The target is a bacterial transcriptional regulator.

Target sequence: MPQICYFYGITIYIQFLDHNPPHIHAVYQSFKAQYSISDAKLLRGKMPNKADQLICEWIKIRKSELTADWDLAKAGKPVYPVSPLE

Starting minibinder: DEYLRLFRSAGPNAPILLVQGARQLLLEPEDDPNARRLRRAMRRFAREEGIDLSPLTSEEGIMAYYESLGLDASPRAMDANFQAAFERARRNQ

Structure prediction before any mutation:
């Protein structure tokens, strides 16, 4: 499972066996959620409010890199780490 | 089913694709319809091939199964092996 980022206890993955719309997966403590790359918001699952805000802010900043990684994953190609939220 | 076609196209690499599916299912929200589709495709393919999926329900079981294939079960190695197997399976479709 390619982890592409980690910040503030939040681990971000892109999954290879996935489908549109383009999204990332976030894990924080016991919480698991999917986030739309294009809309920068929660699609499925649950996330505490503060972690949700950090994830959404990070997606907005890194949207181009995340879109590129999604396209690579769909093509079965290696994905690249993305810079964390500072 | 897109997943079932992928598994059927993997040839000897099918166990690597099944491991990736299992790893993903451990991290999916319970209410994800895609997780249900993936799980169903994995079960059907495993039944066709006589593969026991029971070890693939925990991180420990997944790692032990992967090592039983003679492969490095580190997350980085599993990701690299999956990427290669996935690319080859896609081309076989």
């Amino acid at each position: 499972m390619p982890q592409i980022c980690y910040f503030y206890g939040i681990t971000i993955y892109i999954q290879f066996l996935d489908h549109n719309p383009p999204h990332i997966h976030a894990v924080y403590q016991s919480f698991k959620a999917q986030y739309s790359i294009s809309d920068a918001k929660l699609l499925r699952g649950k996330m505490p409010n503060k972690a949700d805000q950090l994830i959404c802010e990070w997606i907005k900043i890194r949207k181009s890199e995340l879109t590129a990684d999604w396209d690579l994953a769909k093509a079965g190609k290696p994905v690249y780490p993305v810079s964390p939220l500072e | 089913d897109e997943y079932l076609r992928l598994f059927r196209s993997a040839g000897p690499n099918a166990p690597i694709l099944l491991v990736q599916g299992a790893r993903q299912l451990l991290l999916e929200p319970e209410d994800d319809p895609n997780a249900r589709r993936l799980r169903r495709a994995m079960r059907r393919f495993a039944r066709e091939e006589g593969i026991d999926l029971s070890p693939l329900t925990s991180e420990e079981g997944i790692m032990a199964y992967y090592e039983s294939l003679g492969l490095d079960a580190s997350p980085r190695a599993m990701d690299a092996n999956f990427q290669a197997a996935f690319e080859r399976a896609r081309r076989n479709q």

All structures and effects on binding described here come from computational prediction, not from laboratory experiments.

## Round 1: N34->E

N34->E, in the binder's third helix, is predicted to be harmless but no improvement. Asparagine hydrogen-bonds to target D18 and H19. Glutamate keeps only the H19 interactions, and binder R37 loses its own bond to H19. These bonds seem individually dispensable, and the starting design remains the running best.

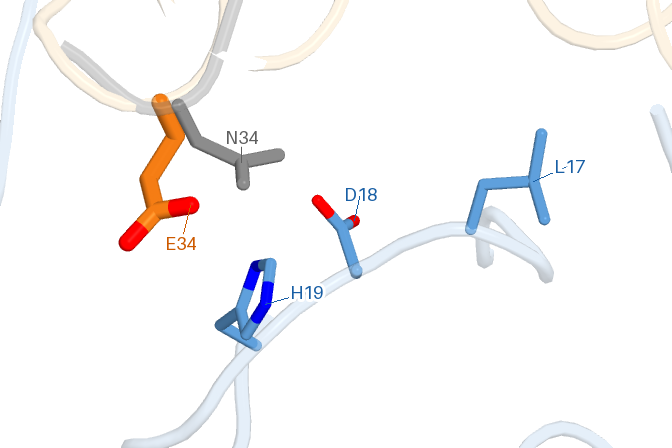
N34->E near target L17, D18 and H19, with the old side chain gray, the new one orange and target residues blue. Only one of the repeated predictions is pictured each time, with dashes for its possible hydrogen bonds; the discussion ignores those that don't recur across predictions.

## Round 2: L6->F

L6->F, in helix 1, is computed to be neutral and is not kept. Leucine only grazes target L17, while the larger ring rests against it. Binder Q20 and Q24 gain contact with target F16 but each loses an interaction with L17, so the changes may cancel.

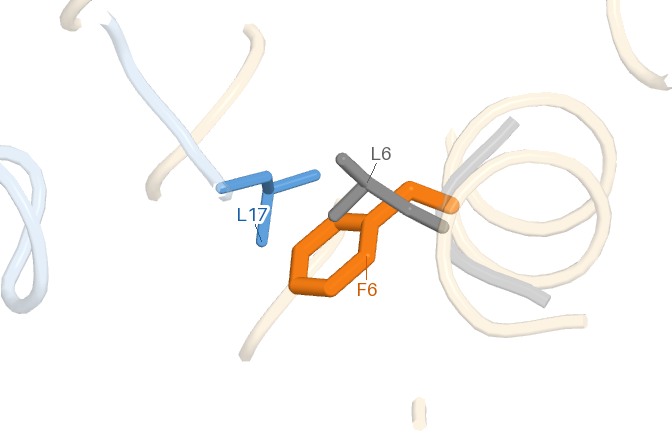
L6->F beside target L17.

## Round 3: E28->S and R90->Q

Together, E28->S and R90->Q are predicted to be helpful, giving a new running best. E28, in the loop after helix 2, hydrogen-bonds to target Q34 but sits close to the like charge of target D18. The small, neutral serine gives up that bond and plausibly relieves the repulsion. In helix 5, glutamine loses arginine's hydrogen bond to the target K74 backbone.

Elsewhere, binder E2 gains a bond to target H19, and binder D32 loses its salt bridge to target R44. This round alone cannot divide the credit.

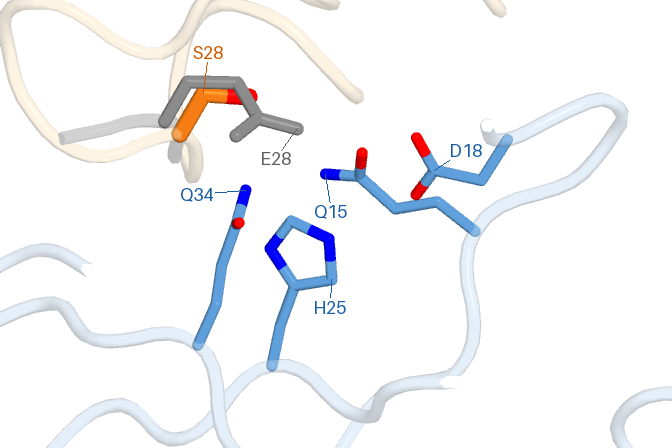
E28->S with target Q15, D18, H25 and Q34.

## Round 4: D31->G

The loop substitution D31->G leaves predicted binding about the same and is set aside. This position hydrogen-bonds to target R44 through its backbone, which glycine does too, so the acidic side chain appears unnecessary.

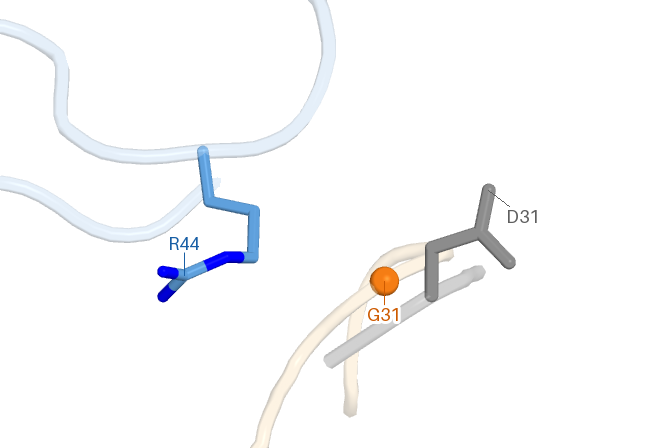
D31->G beside target R44.

## Round 5: L6->G and F82->L

Combining L6->G with F82->L is predicted to be very harmful, and both are dropped. In the running best, L6 lies against target L17, and F82, in helix 5, against target F16. The variant has no reliably placed complex to inspect. Shrinking both side chains probably strips hydrophobic cover from this patch, and glycine may also destabilize helix 1, but neither can be blamed alone.

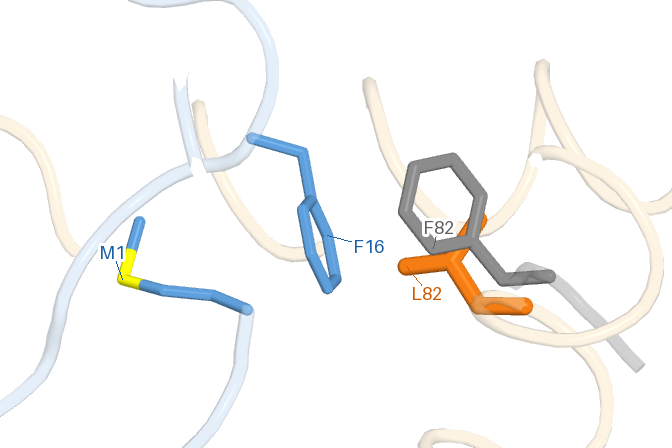
F82->L with target M1 and F16.

## Round 6: D79->E

D79->E, in helix 5, is computed to be neutral, so the running best stands. Aspartate hydrogen-bonds to the backbone of target M1, whereas the longer glutamate leans on target P2. Binder Y3 and L6 also pick up contact with target F16, which may offset the lost bond.

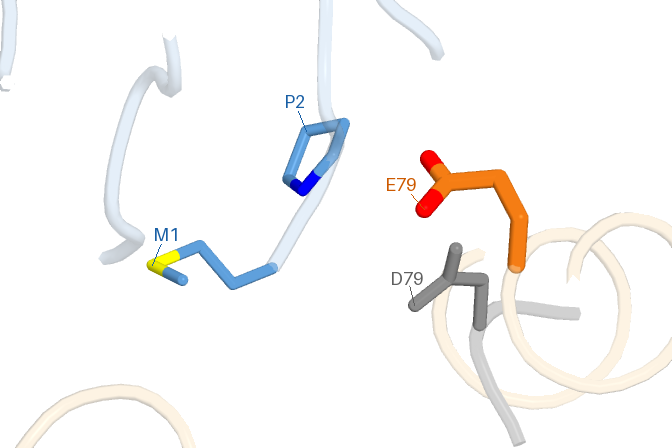
D79->E with target M1 and P2.

## Round 7: L6->Y

L6->Y is predicted to be harmless and is not adopted. Leucine's contact with target L17 disappears, and tyrosine finds no consistent partner. Along with the phenylalanine result, this suggests that direct contact from position 6 matters little, at least while the side chain stays large.

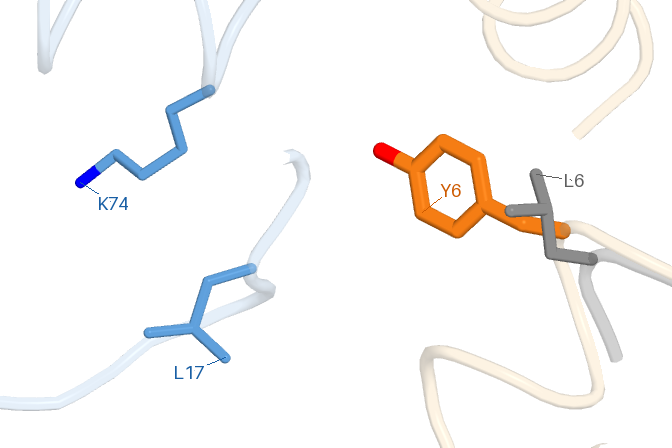
L6->Y with target L17 and K74.

## Round 8: D32->Q

With D32->Q, the binder is predicted to bind more weakly, so D32 stays. This loop aspartate hydrogen-bonds to target Q34 and lies against target R44. Glutamine brushes several residues without engaging any firmly, and binder E2 and N34 lose their bonds to target H19. The short acidic side chain may be what seats the loop beside the positive R44.

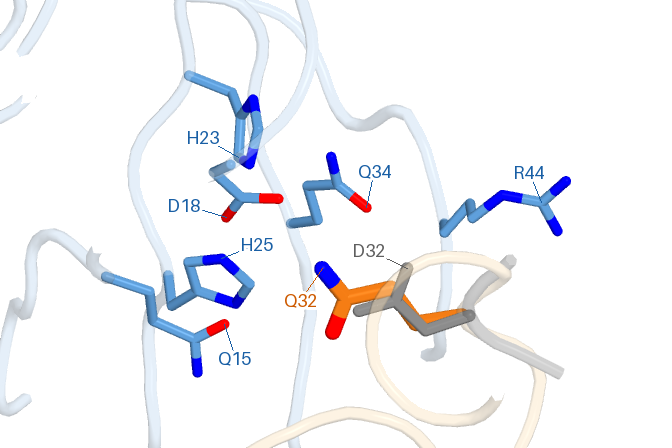
D32->Q among target Q15, D18, H23, H25, Q34 and R44.

## Round 9: Q90->R

The reversion Q90->R makes no real predicted difference, and Q90 is retained. Arginine restores the hydrogen bond to the target K74 backbone, where glutamine makes only glancing contact. Since this variant differs from the start by E28->S alone, the serine likely accounts for the gain in round 3.

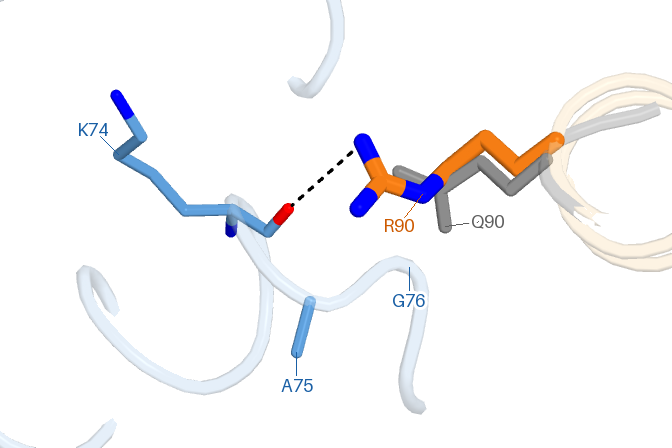
Q90->R near target K74, A75 and G76.

## Round 10: Y3->K and D79->L

The pair Y3->K and D79->L is computed to be strongly unfavorable and is discarded. Y3, in helix 1, covers target L17 and hydrogen-bonds to its backbone, while D79 bonds to the target M1 backbone. The variant cannot be docked with confidence. Lysine puts a charge by a hydrophobic patch and leucine's side chain cannot hydrogen-bond, so either or both could be responsible.

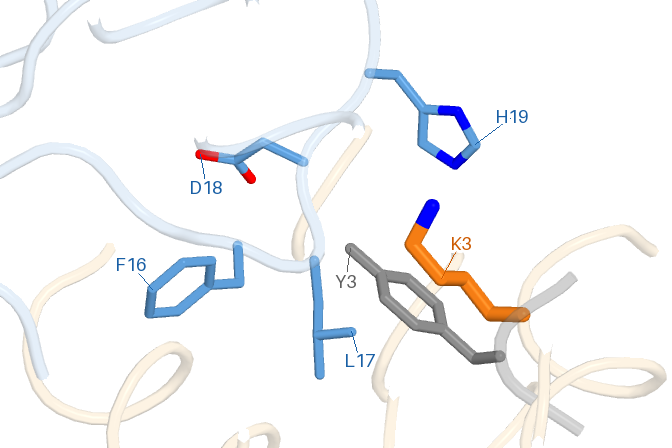
Y3->K near target F16, L17, D18 and H19.

## Round 11: E2->H

E2->H, in helix 1, is predicted to be harmful and is rejected. Histidine touches and hydrogen-bonds to target H19, as glutamate does. Binder N34 loses its bond to H19, but that also happens in round 7 without penalty, so the contacts do not explain the decline.

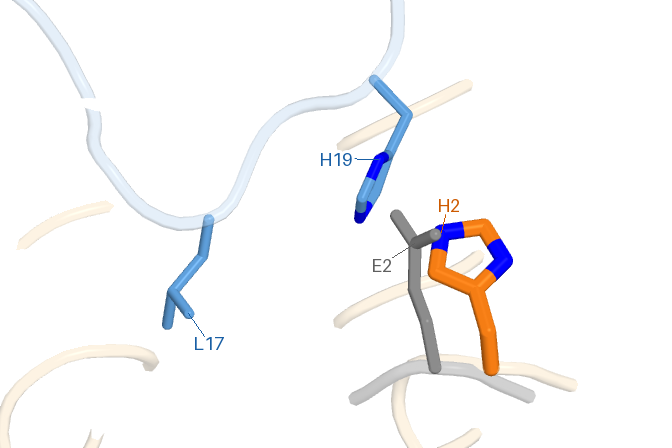
E2->H with target L17 and H19.

## Round 12: E2->Y and Q83->V

E2->Y with Q83->V is computed to be neutral, and neither is carried forward. Tyrosine stays against target H19 but forms no hydrogen bond. In helix 5, valine keeps glutamine's contacts with target F16 and P78 and adds K77, while losing a bond to the G76 backbone. Added nonpolar contact may balance the missing bonds.

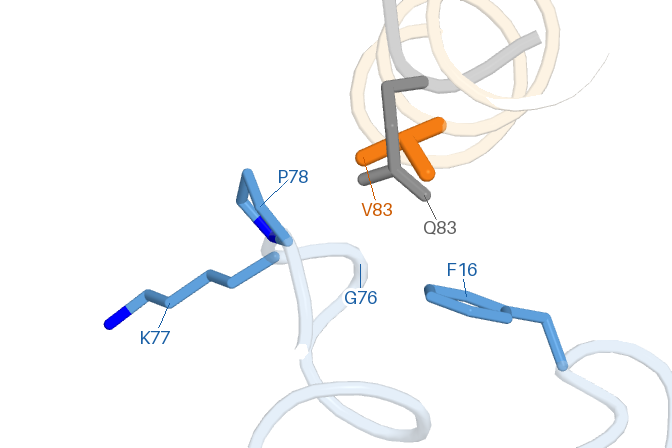
Q83->V with target F16, G76, K77 and P78.

## Round 13: P29->L

The P29->L variant is predicted to bind more tightly and becomes the running best. In the loop after helix 2, proline touches target Q34 and G45. Leucine keeps both and also reaches target K32 and R44, whose long aliphatic stems can suit a hydrophobic neighbor. That broader fit, perhaps aided by new contacts from binder Y3 and L6 to target F16, seems to outweigh the bonds that binder E2 and N34 lose to target H19.

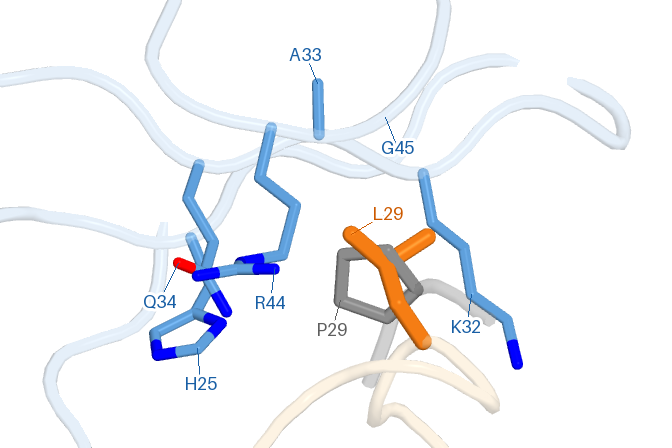
P29->L among target H25, K32, A33, Q34, R44 and G45.

## Round 14: Y3->W

Y3->W is computed to be strongly favorable and joins the running best. Tyrosine contacts target F16 and L17 and hydrogen-bonds to the backbone of both, while tryptophan keeps only the contact with L17. Elsewhere, binder E2 regains its bond to target H19, and the backbones of binder Q24 and S28 bond to target Q15 and K32, respectively.

The broad indole may cover L17 better and let helix 2 and its loop settle, though the contacts only partly explain so large a gain.

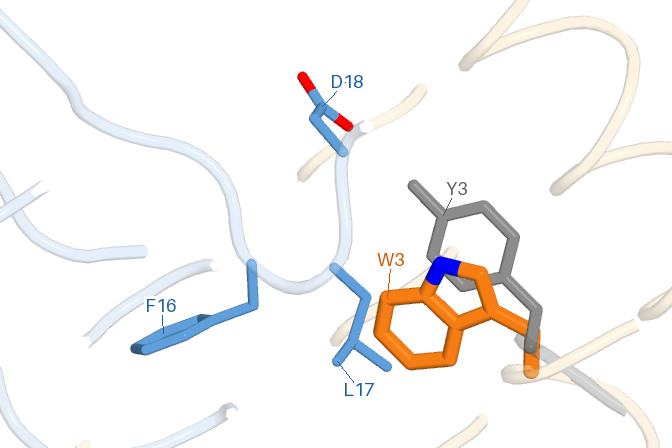
Y3->W with target F16, L17 and D18.

## Round 15: L26->Y and Q83->M

L26->Y plus Q83->M is predicted to be harmful, leaving the running best unchanged. L26, in helix 2, makes a backbone hydrogen bond to target K32 that is lost with tyrosine. Methionine extends position 83's contact from target P78 to F16 and K77. The bulky tyrosine may disturb the backbone bond, but the two effects are not separated.

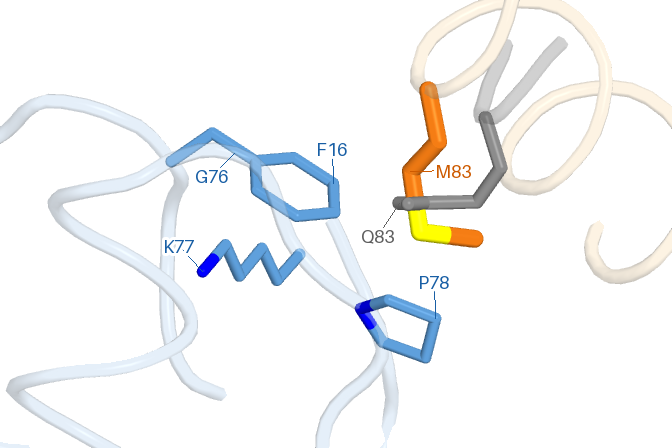
Q83->M with target F16, G76, K77 and P78.

## Round 16: L26->A and F82->E

L26->A and F82->E are jointly computed to be unfavorable and are not kept. Alanine preserves the backbone bond to target K32. Glutamate trades phenylalanine's contact with target F16 for a bond to the target M1 backbone, and binder F86 loses touch with target A75. A charge replacing an aromatic contact is a plausible cause, although alanine could contribute.

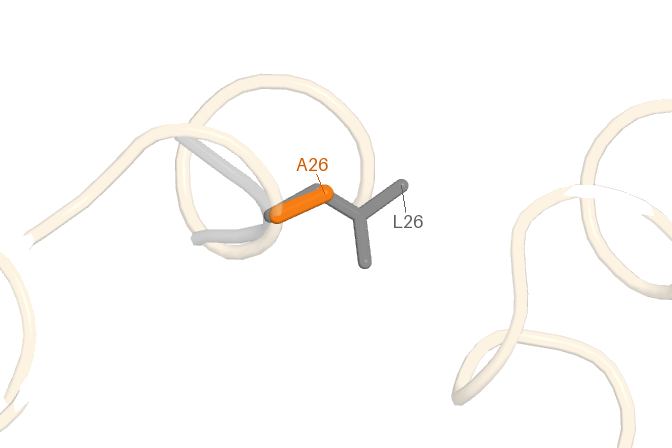
L26->A, with no target residue close enough to be drawn.

## Round 17: L26->I

L26->I is predicted to be harmless, with no gain, so leucine stays. The backbone bond to target K32 survives, as expected for a similar side chain at a position that binds through its main chain.

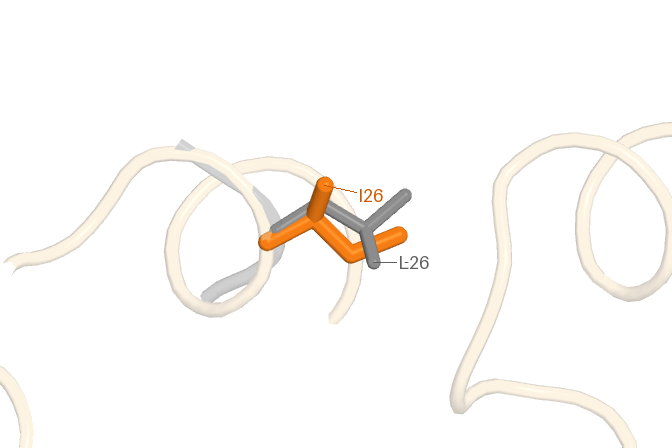
L26->I, with no target residue near enough to be shown.

## What the predictions favor

The best design overall comes from round 14 and carries Y3->W, E28->S, P29->L and R90->Q. It has a confidently modelled interface and is predicted to bind much more tightly than the start.

Final sequence: DEWLRLFRSAGPNAPILLVQGARQLLLSLEDDPNARRLRRAMRRFAREEGIDLSPLTSEEGIMAYYESLGLDASPRAMDANFQAAFERAQRNQ

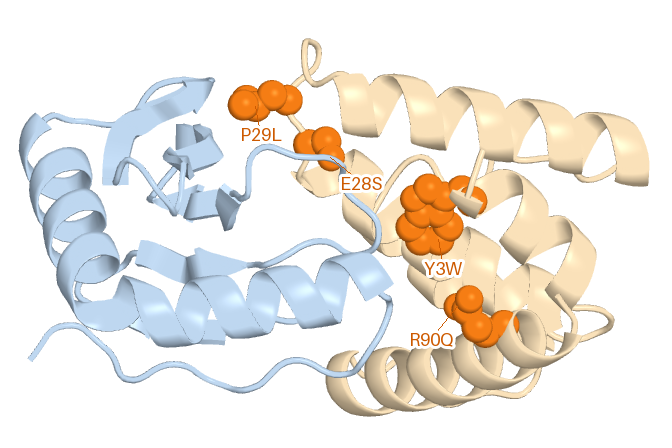
The final complex, with the target pale blue, the binder pale orange and side chains that differ from the start as orange spheres.

The predictions favor aromatic cover for target F16 and L17, supplied by binder W3, F82 and F86. Tryptophan at position 3 gives the largest single gain, while F86 is never varied. Binder Q24 and D79 add hydrogen bonds to the backbones of target F16 and M1.

In the binder's loop, the predictions prefer a small neutral residue at 28 near target D18, leucine at 29 against target K32 and R44, and aspartate at 32 bonding to target Q34, even though it too ends up near D18. Positions 26 and 31 contribute through their backbones, and positions 6, 34 and 90 tolerate some variation.

Avoid glutamate at 28, glutamine at 32 and histidine at 2. Be wary of shrinking or charging positions 3 and 82, or placing tyrosine at 26, although that evidence comes only from paired substitutions.